# Designing an antibody Fv against bacterial argininosuccinate lyase

Target, bacterial argininosuccinate lyase: MRAIPALKGGLFVLLAISASAGPALAEDLTFTLNNATGAAVTEFYLSPANVDDWEENLLGNDALPAGTATDVTVADGRTTCLYDIKTVFKDGDEVDDRGIDLCQLGAYTIHE

Starting heavy chain (HC) and light chain (LC), each numbered sequentially: VH: EVQLVESGGGLVQPGGSLRLSCAASGFTFGDYDMNWVRQAPGKGLEWVSYISPRGKRKYYADSVKGRFTISRDNAKNSLYLQMNSLRAEDTAVYYCARRTLYETPEKMFFLLDYWGQGTLVTVSS VL: DIVMTQSPLSLPVTPGEPASISCRSSQSLLFSNGNTLLDWYLQKPGQSPQLLIYLASNRFSGVPDRFSGSGSGTDFTLKISRVEAEDVGVYYCMQNYWDITFGQGTRLEIK

In silico complex, binder last:
């Protein structure tokens, strides 16, 4: 025997329950990395915004030449969206950019 | 119209110093990369040095590293090359060149699109 | 360093005939986004270099249709379909993949 009491606000609660049938899976984040500077980028790092740890260089052994772009995939198995970004240029100069929402970002552009 | 005018070339003895200038007009100078390129008499082009729009990043060819210093004064629309410990092989016409970012909906790329007339540096005893 | 090698270094041409200049790089200039970071310059007698072709195959503004560029990877070609007297000068290929380097130049002259 099932008794379902009337819910305050009605249909919105039932829709939320139906939406839970497809739980969020950790998906790879993909974005375009644009180098809009006149200097080659030699290293590119991400860290989840609440983690004090830079992981592997996402450019691998390849540089990102001035005025070029490449696709970057974040395949770390997390569901978080906010990352801190570290960019290292050919001369060793580093630039940090914090709290970037990679879930909504189709492209990230490195500017002068 | 974009103009780049080099000056400061001349005759100097080996081991001496010289400072080249490049006066820019017709564009917002501080928004652009700048380069020096040289050409020895009867020879080809050789890139010498690069400076970023705000002067933070500077690169040099190995042949001049440690002896030449690139700089800019964006308030004066001027690019500079300080040349120290000059050698006979530094004898060349020195060009300043602007490097421009071009964007289309499909792609992005840099070009060395405007060059000055050059200034001659002669290193001879 | 990326070494750029041009051939021939001297190219005498009869007016109205085609010309072809080769440029080879010591490593690929094709970047993963499909751009080929190779440009061509012409230096006419007594003048500064001027941009002719960019990204291997694109004519810069004001460059006549008789000029064309081709190639990708490490082997590149500049062609002039019918040489005119005003085409006399030295042609340079340039890479912009990793630091700027130029080829040695190809001197085109009328014979």
């Amino acid at each position: 025997m099932r008794a379902i009491p009337a819910l305050k606000g009605g249909l919105f609660v039932l829709l939320a329950i139906s939406a839970s049938a497809g739980p969020a899976l950790a998906e790879d984040l993909t974005f375009t990395l644009n180098n809009a500077t006149g200097a080659a980028v030699t290293e590119f790092y991400l860290s989840p915004a609440n983690v004090d740890d830079w992981e592997e260089n996402l450019l691998g052994n390849d540089a990102l030449p001035a005025g070029t772009a490449t696709d970057v995939t974040v395949a770390d198995g997390r569901t978080t969206c906010l990352y801190d970004i570290k960019t290292v240029f050919k001369d060793g100069d580093e630039v940090d950019d914090r709290g970037i929402d990679l879930c909504q970002l189709g492209a990230y552009t490195i500017h002068e | 119209e974009v103009q780049l005018v080099e000056s400061g070339g001349g005759l100097v003895q080996p081991g001496g110093s010289l400072r080249l200038s490049c006066a820019a007009s017709g564009f917002t100078f501080g928004d652009y990369d700048m380069n020096w390129v040289r050409q020895a008499p009867g020879k080809g082009l050789e890139w010498v040095s690069y400076i970023s729009p705000r002067g933070k990043r500077k690169y040099y060819a190995d042949s001049v590293k440690g002896r030449f210093t690139i700089s800019r004064d964006n308030a004066k629309n001027s690019l500079y090359l300080q040349m120290n410990s000059l050698r006979a092989e530094d004898t060349a016409v020195y060009y300043c060149a602007r490097r421009t970012l071009y964007e289309t909906p499909e792609k992005m790329f840099f070009l060395l699109d405007y060059w000055g007339q050059g200034t001659l540096v002669t290193v001879s005893s | 360093d990326i070494v750029m090698t041009q051939s021939p270094l001297s190219l005498p041409v009869t007016p109205g005939e085609p010309a072809s200049i080769s440029c080879r790089s010591s490593q690929s200039l094709l970047f993963s986004n499909g751009n080929t970071l190779l440009d061509w310059y012409l230096q006419k007698p007594g003048q500064s270099p001027q941009l002719l072709i960019y990204l291997a195959s694109n004519r810069f503004s004001g460059v006549p249709d008789r000029f064309s560029g081709s190639g990708s990877g490490t082997d590149f070609t500049l062609k002039i379909s019918r040489v005119e007297a005003e085409d006399v000068g030295v042609y340079y290929c340039m890479q912009n993949y990793w630091d700027i380097t130029f080829g040695q130049g190809t001197r085109l002259e009328i014979k």

Nothing here is measured: all structures and effects on binding are model predictions.

## CDR-H3 and the light-chain loops

What do HC F110W and LC F31V do together? HC Phe110 rests against target Ala36, Thr37, Gly38, Ala66 and Gly67, and LC Phe31 against target Leu64, Pro65 and Thr68.

Prediction: The pair is expected to be severely damaging and is dropped. No reliable pose emerges. Tryptophan may be too bulky or valine too short, but this step cannot separate them.

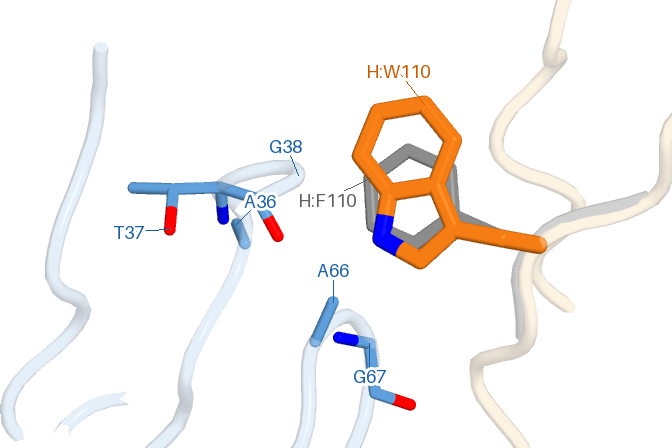
HC F110W near target Ala36, Gly38 and Ala66, with the old side chain gray, the new one orange and the target blue. Only one of the repeated predictions is pictured each time, with dashes for its possible hydrogen bonds; the text counts only contacts that most of the models share.

What about LC F31M alone, replacing the ring beside target Leu64, Pro65 and Thr68?

Prediction: It is predicted to be tolerated, without gain, so the starting sequence remains the working design. Methionine loses Leu64 but keeps the other two, suggesting that a long nonpolar chain can substitute for the ring.

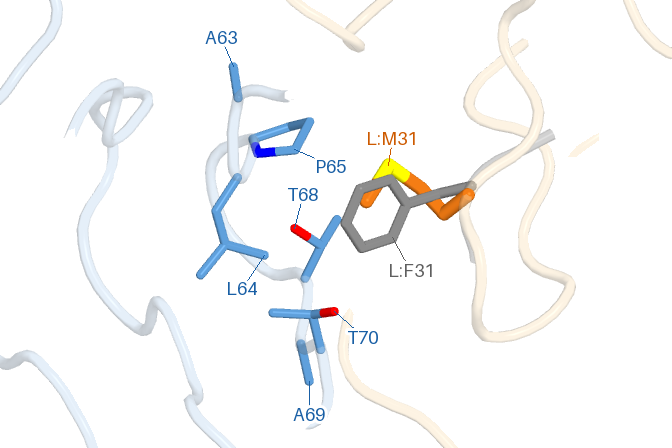
LC F31M with target Leu64, Pro65 and Thr68.

How does LC L37R fare, where leucine touches target Pro65 and Thr68?

Prediction: Modelled binding is about the same, and leucine stays. Arginine hydrogen-bonds to the backbone of target Ala66 and Gly67, perhaps just repaying the lost packing.

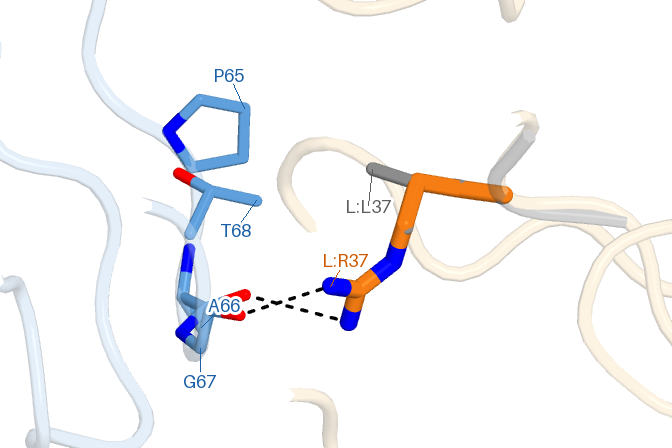
LC L37R with target Pro65, Ala66, Gly67 and Thr68.

Does LC N96Q matter, given that this asparagine has no lasting contact with the target?

Prediction: The variant is predicted to bind more tightly and becomes the working design. Glutamine makes no lasting contact either, so the contacts do not explain the gain.

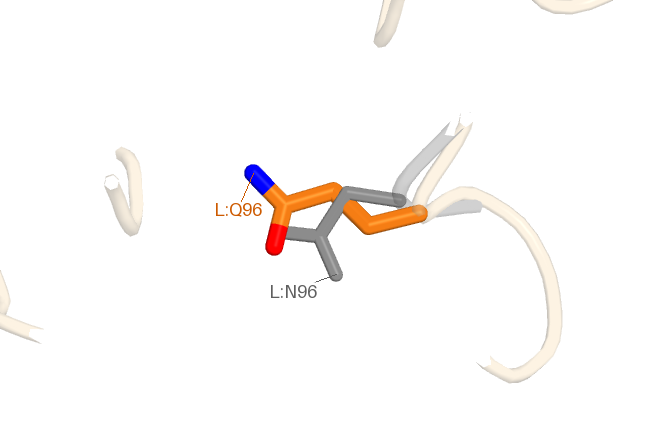
LC N96Q, with no target residue near enough to draw.

## The heavy-chain loops

What follows from HC Y59F, which removes the hydroxyl from a ring lying against target Ala39, Lys90 and Asp91?

Prediction: Computed binding is essentially unchanged, and the change is not kept. Phenylalanine touches the same residues, so the hydroxyl appears dispensable.

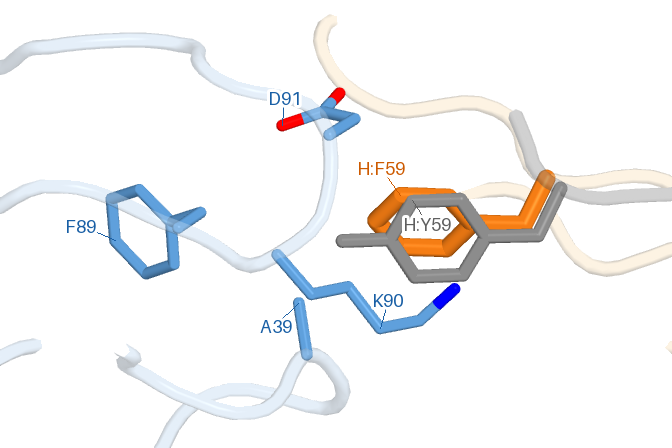
HC Y59F with target Ala39, Lys90 and Asp91.

How do HC F109L and HC F110H fare together? Phe109 only grazes target Gly67, while Phe110 covers target Thr37, Gly38, Ala66 and Gly67.

Prediction: They are predicted to destabilize the complex greatly and are discarded. The model finds no convincing pose. Histidine may be a poor substitute for the nonpolar ring, though losing Phe109 could also disturb the loop.

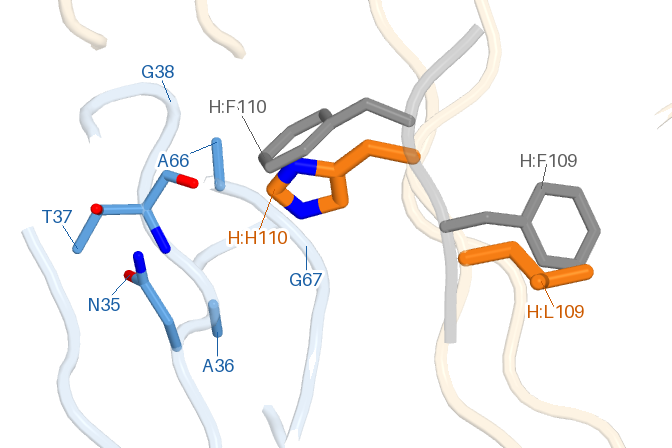
HC F109L and F110H with target Thr37, Gly38, Ala66 and Gly67.

What about HC R57Y with HC L101F? Arg57 touches target Phe89 and forms salt bridges with target Asp93 and Glu112, while Leu101 meets target Ala36.

Prediction: This variant is predicted to bind far more weakly and is set aside. Its placement on the target is uncertain. Removing a positive charge from an acidic patch is a plausible cause, but so is crowding by phenylalanine.

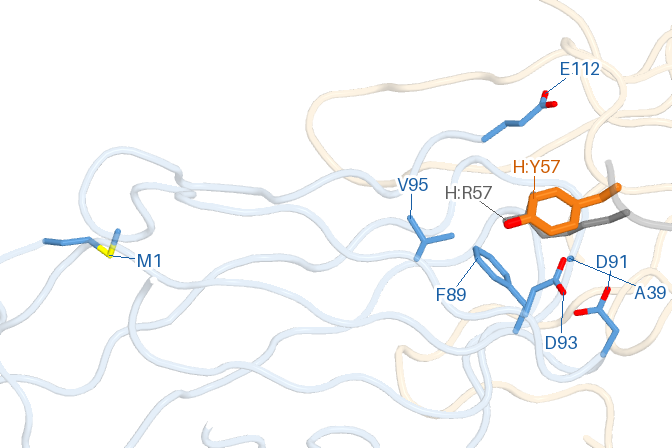
HC R57Y with target Phe89, Asp93 and Glu112.

## Around target Thr68 and Ala69

What happens with HC P105L and LC N33M? HC Pro105 has no persistent target contact, and LC Asn33 just brushes target Thr68 and Ala69.

Prediction: The pair is expected to be neutral and is not adopted. Leucine makes no steady contact, and methionine settles against Ala69, apparently adding little.

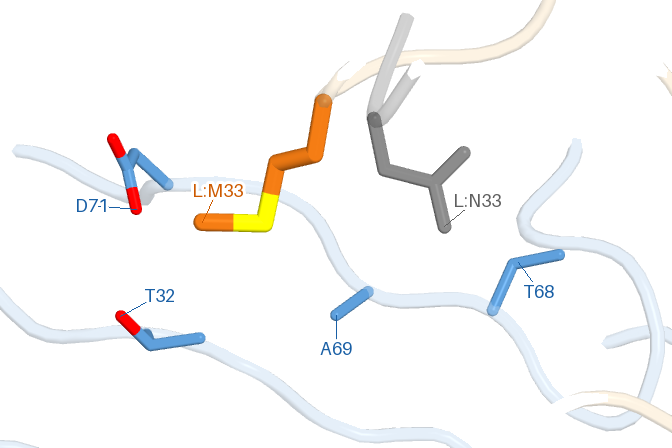
LC N33M with target Thr68 and Ala69.

And LC N33D alone, at that same loose contact with target Thr68 and Ala69?

Prediction: It is predicted to stabilize the complex greatly and joins the working design. Aspartate presses against Thr68 and hydrogen-bonds to the backbone of Ala69. A charged carboxylate is a stronger acceptor than asparagine's amide, and methionine has no comparable group, which may explain the difference.

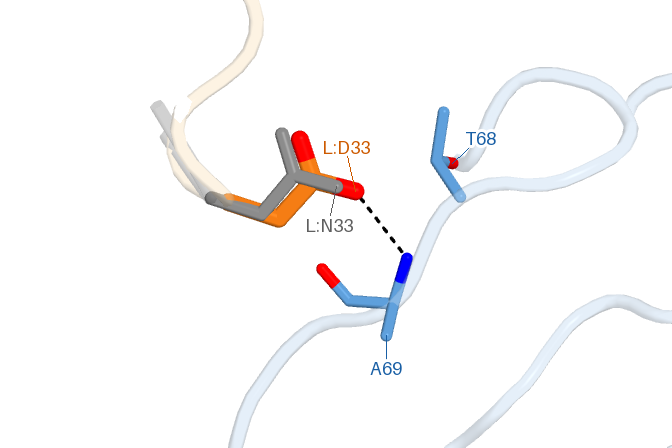
LC N33D with target Thr68 and Ala69.

## CDR-H2 and the base of CDR-H3

What does HC S52Y do, where a small serine only just reaches target Glu112?

Prediction: Weaker binding is predicted, so serine stays. Tyrosine lies against Glu112, but the pose shifts and HC Arg57 loses its salt bridge to that residue. HC Tyr50 gains hydrogen bonds to the backbone of target Gly38 and Ala39, which seemingly do not compensate.

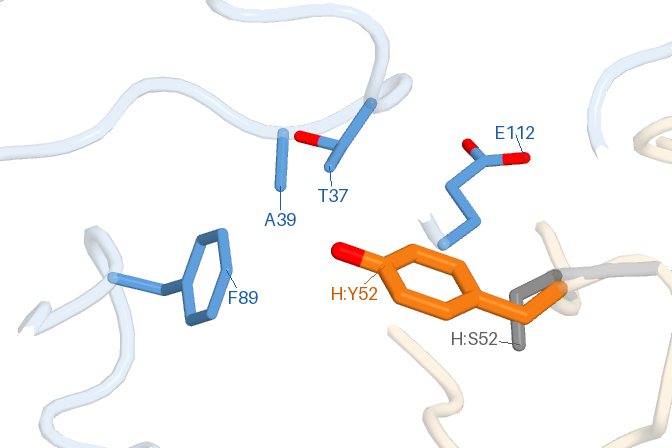
HC S52Y with target Thr37, Ala39, Phe89 and Glu112.

How do HC Y59I and HC R99W fare together? Tyr59 contacts target Ala39, Lys90 and Asp91, and Arg99 hydrogen-bonds to the backbone of target Gly38.

Prediction: The pair is predicted to be advantageous, and both changes enter the working design. Tryptophan retains a hydrogen bond to Gly38 and adds packing there, while isoleucine touches only Lys90. HC Tyr50 now reaches Ala39, and the backbone of HC Lys58 hydrogen-bonds to Asp91. The fit may be closer, but neither change can be credited alone.

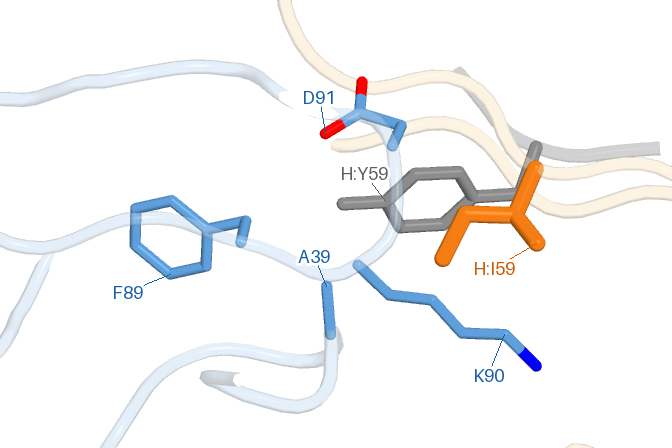
HC Y59I with target Ala39, Lys90 and Asp91.

## CDR-H3 against the target's loops

What comes of HC F110R, replacing the ring that spans target Ala36, Thr37, Gly38, Ala66 and Gly67?

Prediction: The change is predicted to be damaging and is not kept. Arginine hydrogen-bonds to the backbone of Ala36 and Thr37 but packs against only Gly38 and Ala66. HC Lys56 also loses its salt bridge to target Asp93. These small residues probably suit a flat, nonpolar ring better.

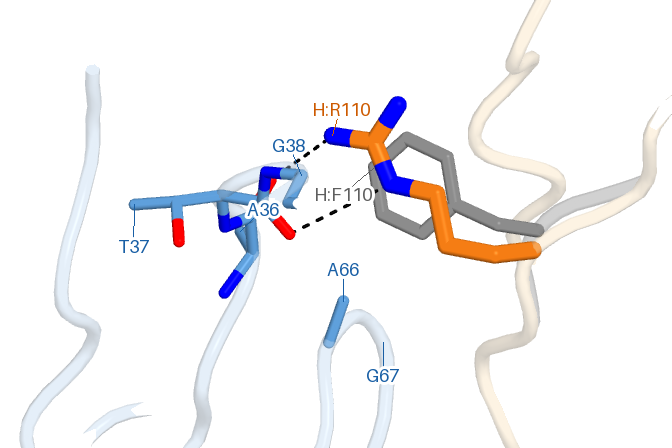
HC F110R with target Ala36, Thr37, Gly38 and Ala66.

And HC F110N, putting a short amide in place of that same ring?

Prediction: The variant is predicted to bind more weakly, so phenylalanine remains. Asparagine hydrogen-bonds to the backbone of target Thr37 but loses the ring's packing, which again seems worth more.

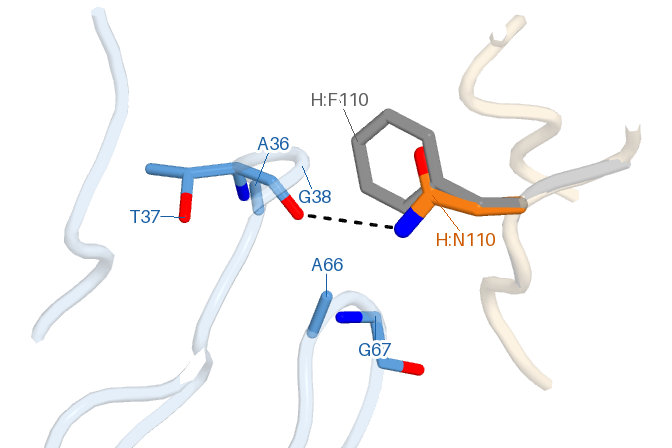
HC F110N with target Ala36, Thr37, Gly38, Ala66 and Gly67.

What does HC M108F do, where methionine stretches across target Asn34, Asn35, Ala36 and Gly67?

Prediction: It is expected to be tolerated without benefit, and methionine stays. Phenylalanine touches only Ala36, suggesting that the wider reach is not essential.

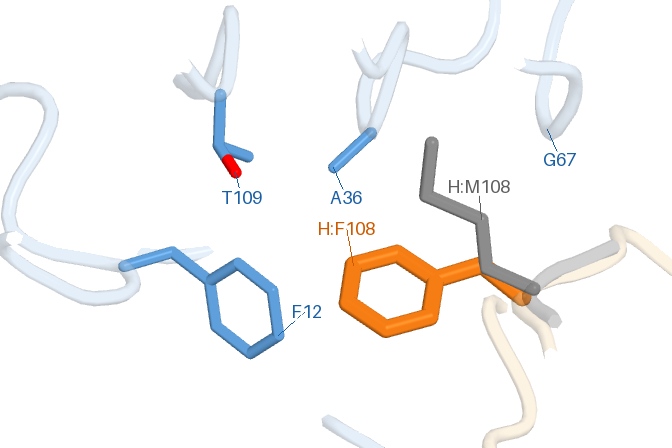
HC M108F with target Ala36 and Gly67.

## The whole interface

The best design carries HC Y59I, HC R99W, LC N96Q and LC N33D. It has a confidently modelled interface and is predicted to bind far more tightly than the start.

Final sequence: VH: EVQLVESGGGLVQPGGSLRLSCAASGFTFGDYDMNWVRQAPGKGLEWVSYISPRGKRKIYADSVKGRFTISRDNAKNSLYLQMNSLRAEDTAVYYCARWTLYETPEKMFFLLDYWGQGTLVTVSS VL: DIVMTQSPLSLPVTPGEPASISCRSSQSLLFSDGNTLLDWYLQKPGQSPQLLIYLASNRFSGVPDRFSGSGSGTDFTLKISRVEAEDVGVYYCMQQYWDITFGQGTRLEIK

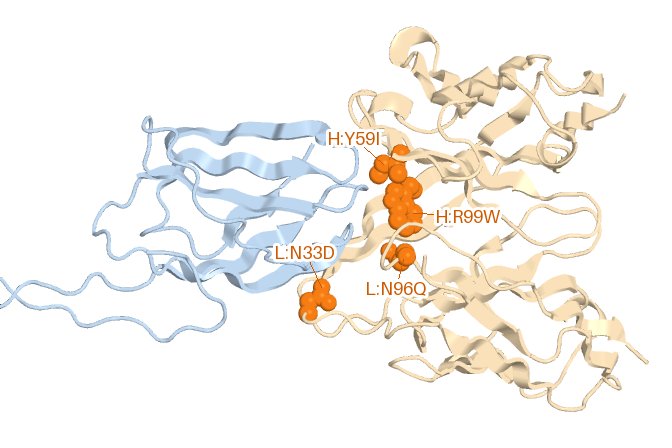
The final complex, with the target pale blue, the binder pale orange and changed side chains as orange spheres.

The predictions favor phenylalanine at HC 110, covering the target's loops around Gly38 and Ala66, and aspartate at LC 33, bonding to the backbone of target Ala69. They also favor glutamine at LC 96, for unexplained reasons, and HC Ile59 paired with HC Trp99.

The favored design keeps positive HC Lys56 and Arg57 facing the acidic patch of target Asp93 and Glu112, with a small residue at HC 52. LC Trp98 and Asp99, both untested, meet target Lys90. There is more latitude at LC 31 and HC 108, which accept methionine or phenylalanine, and at LC 37, which accepts leucine or arginine.

The predictions argue against polar replacements at HC 110 and a bulky ring at HC 52: in both places, new hydrogen bonds appear to be a poor trade for lost packing or salt bridges.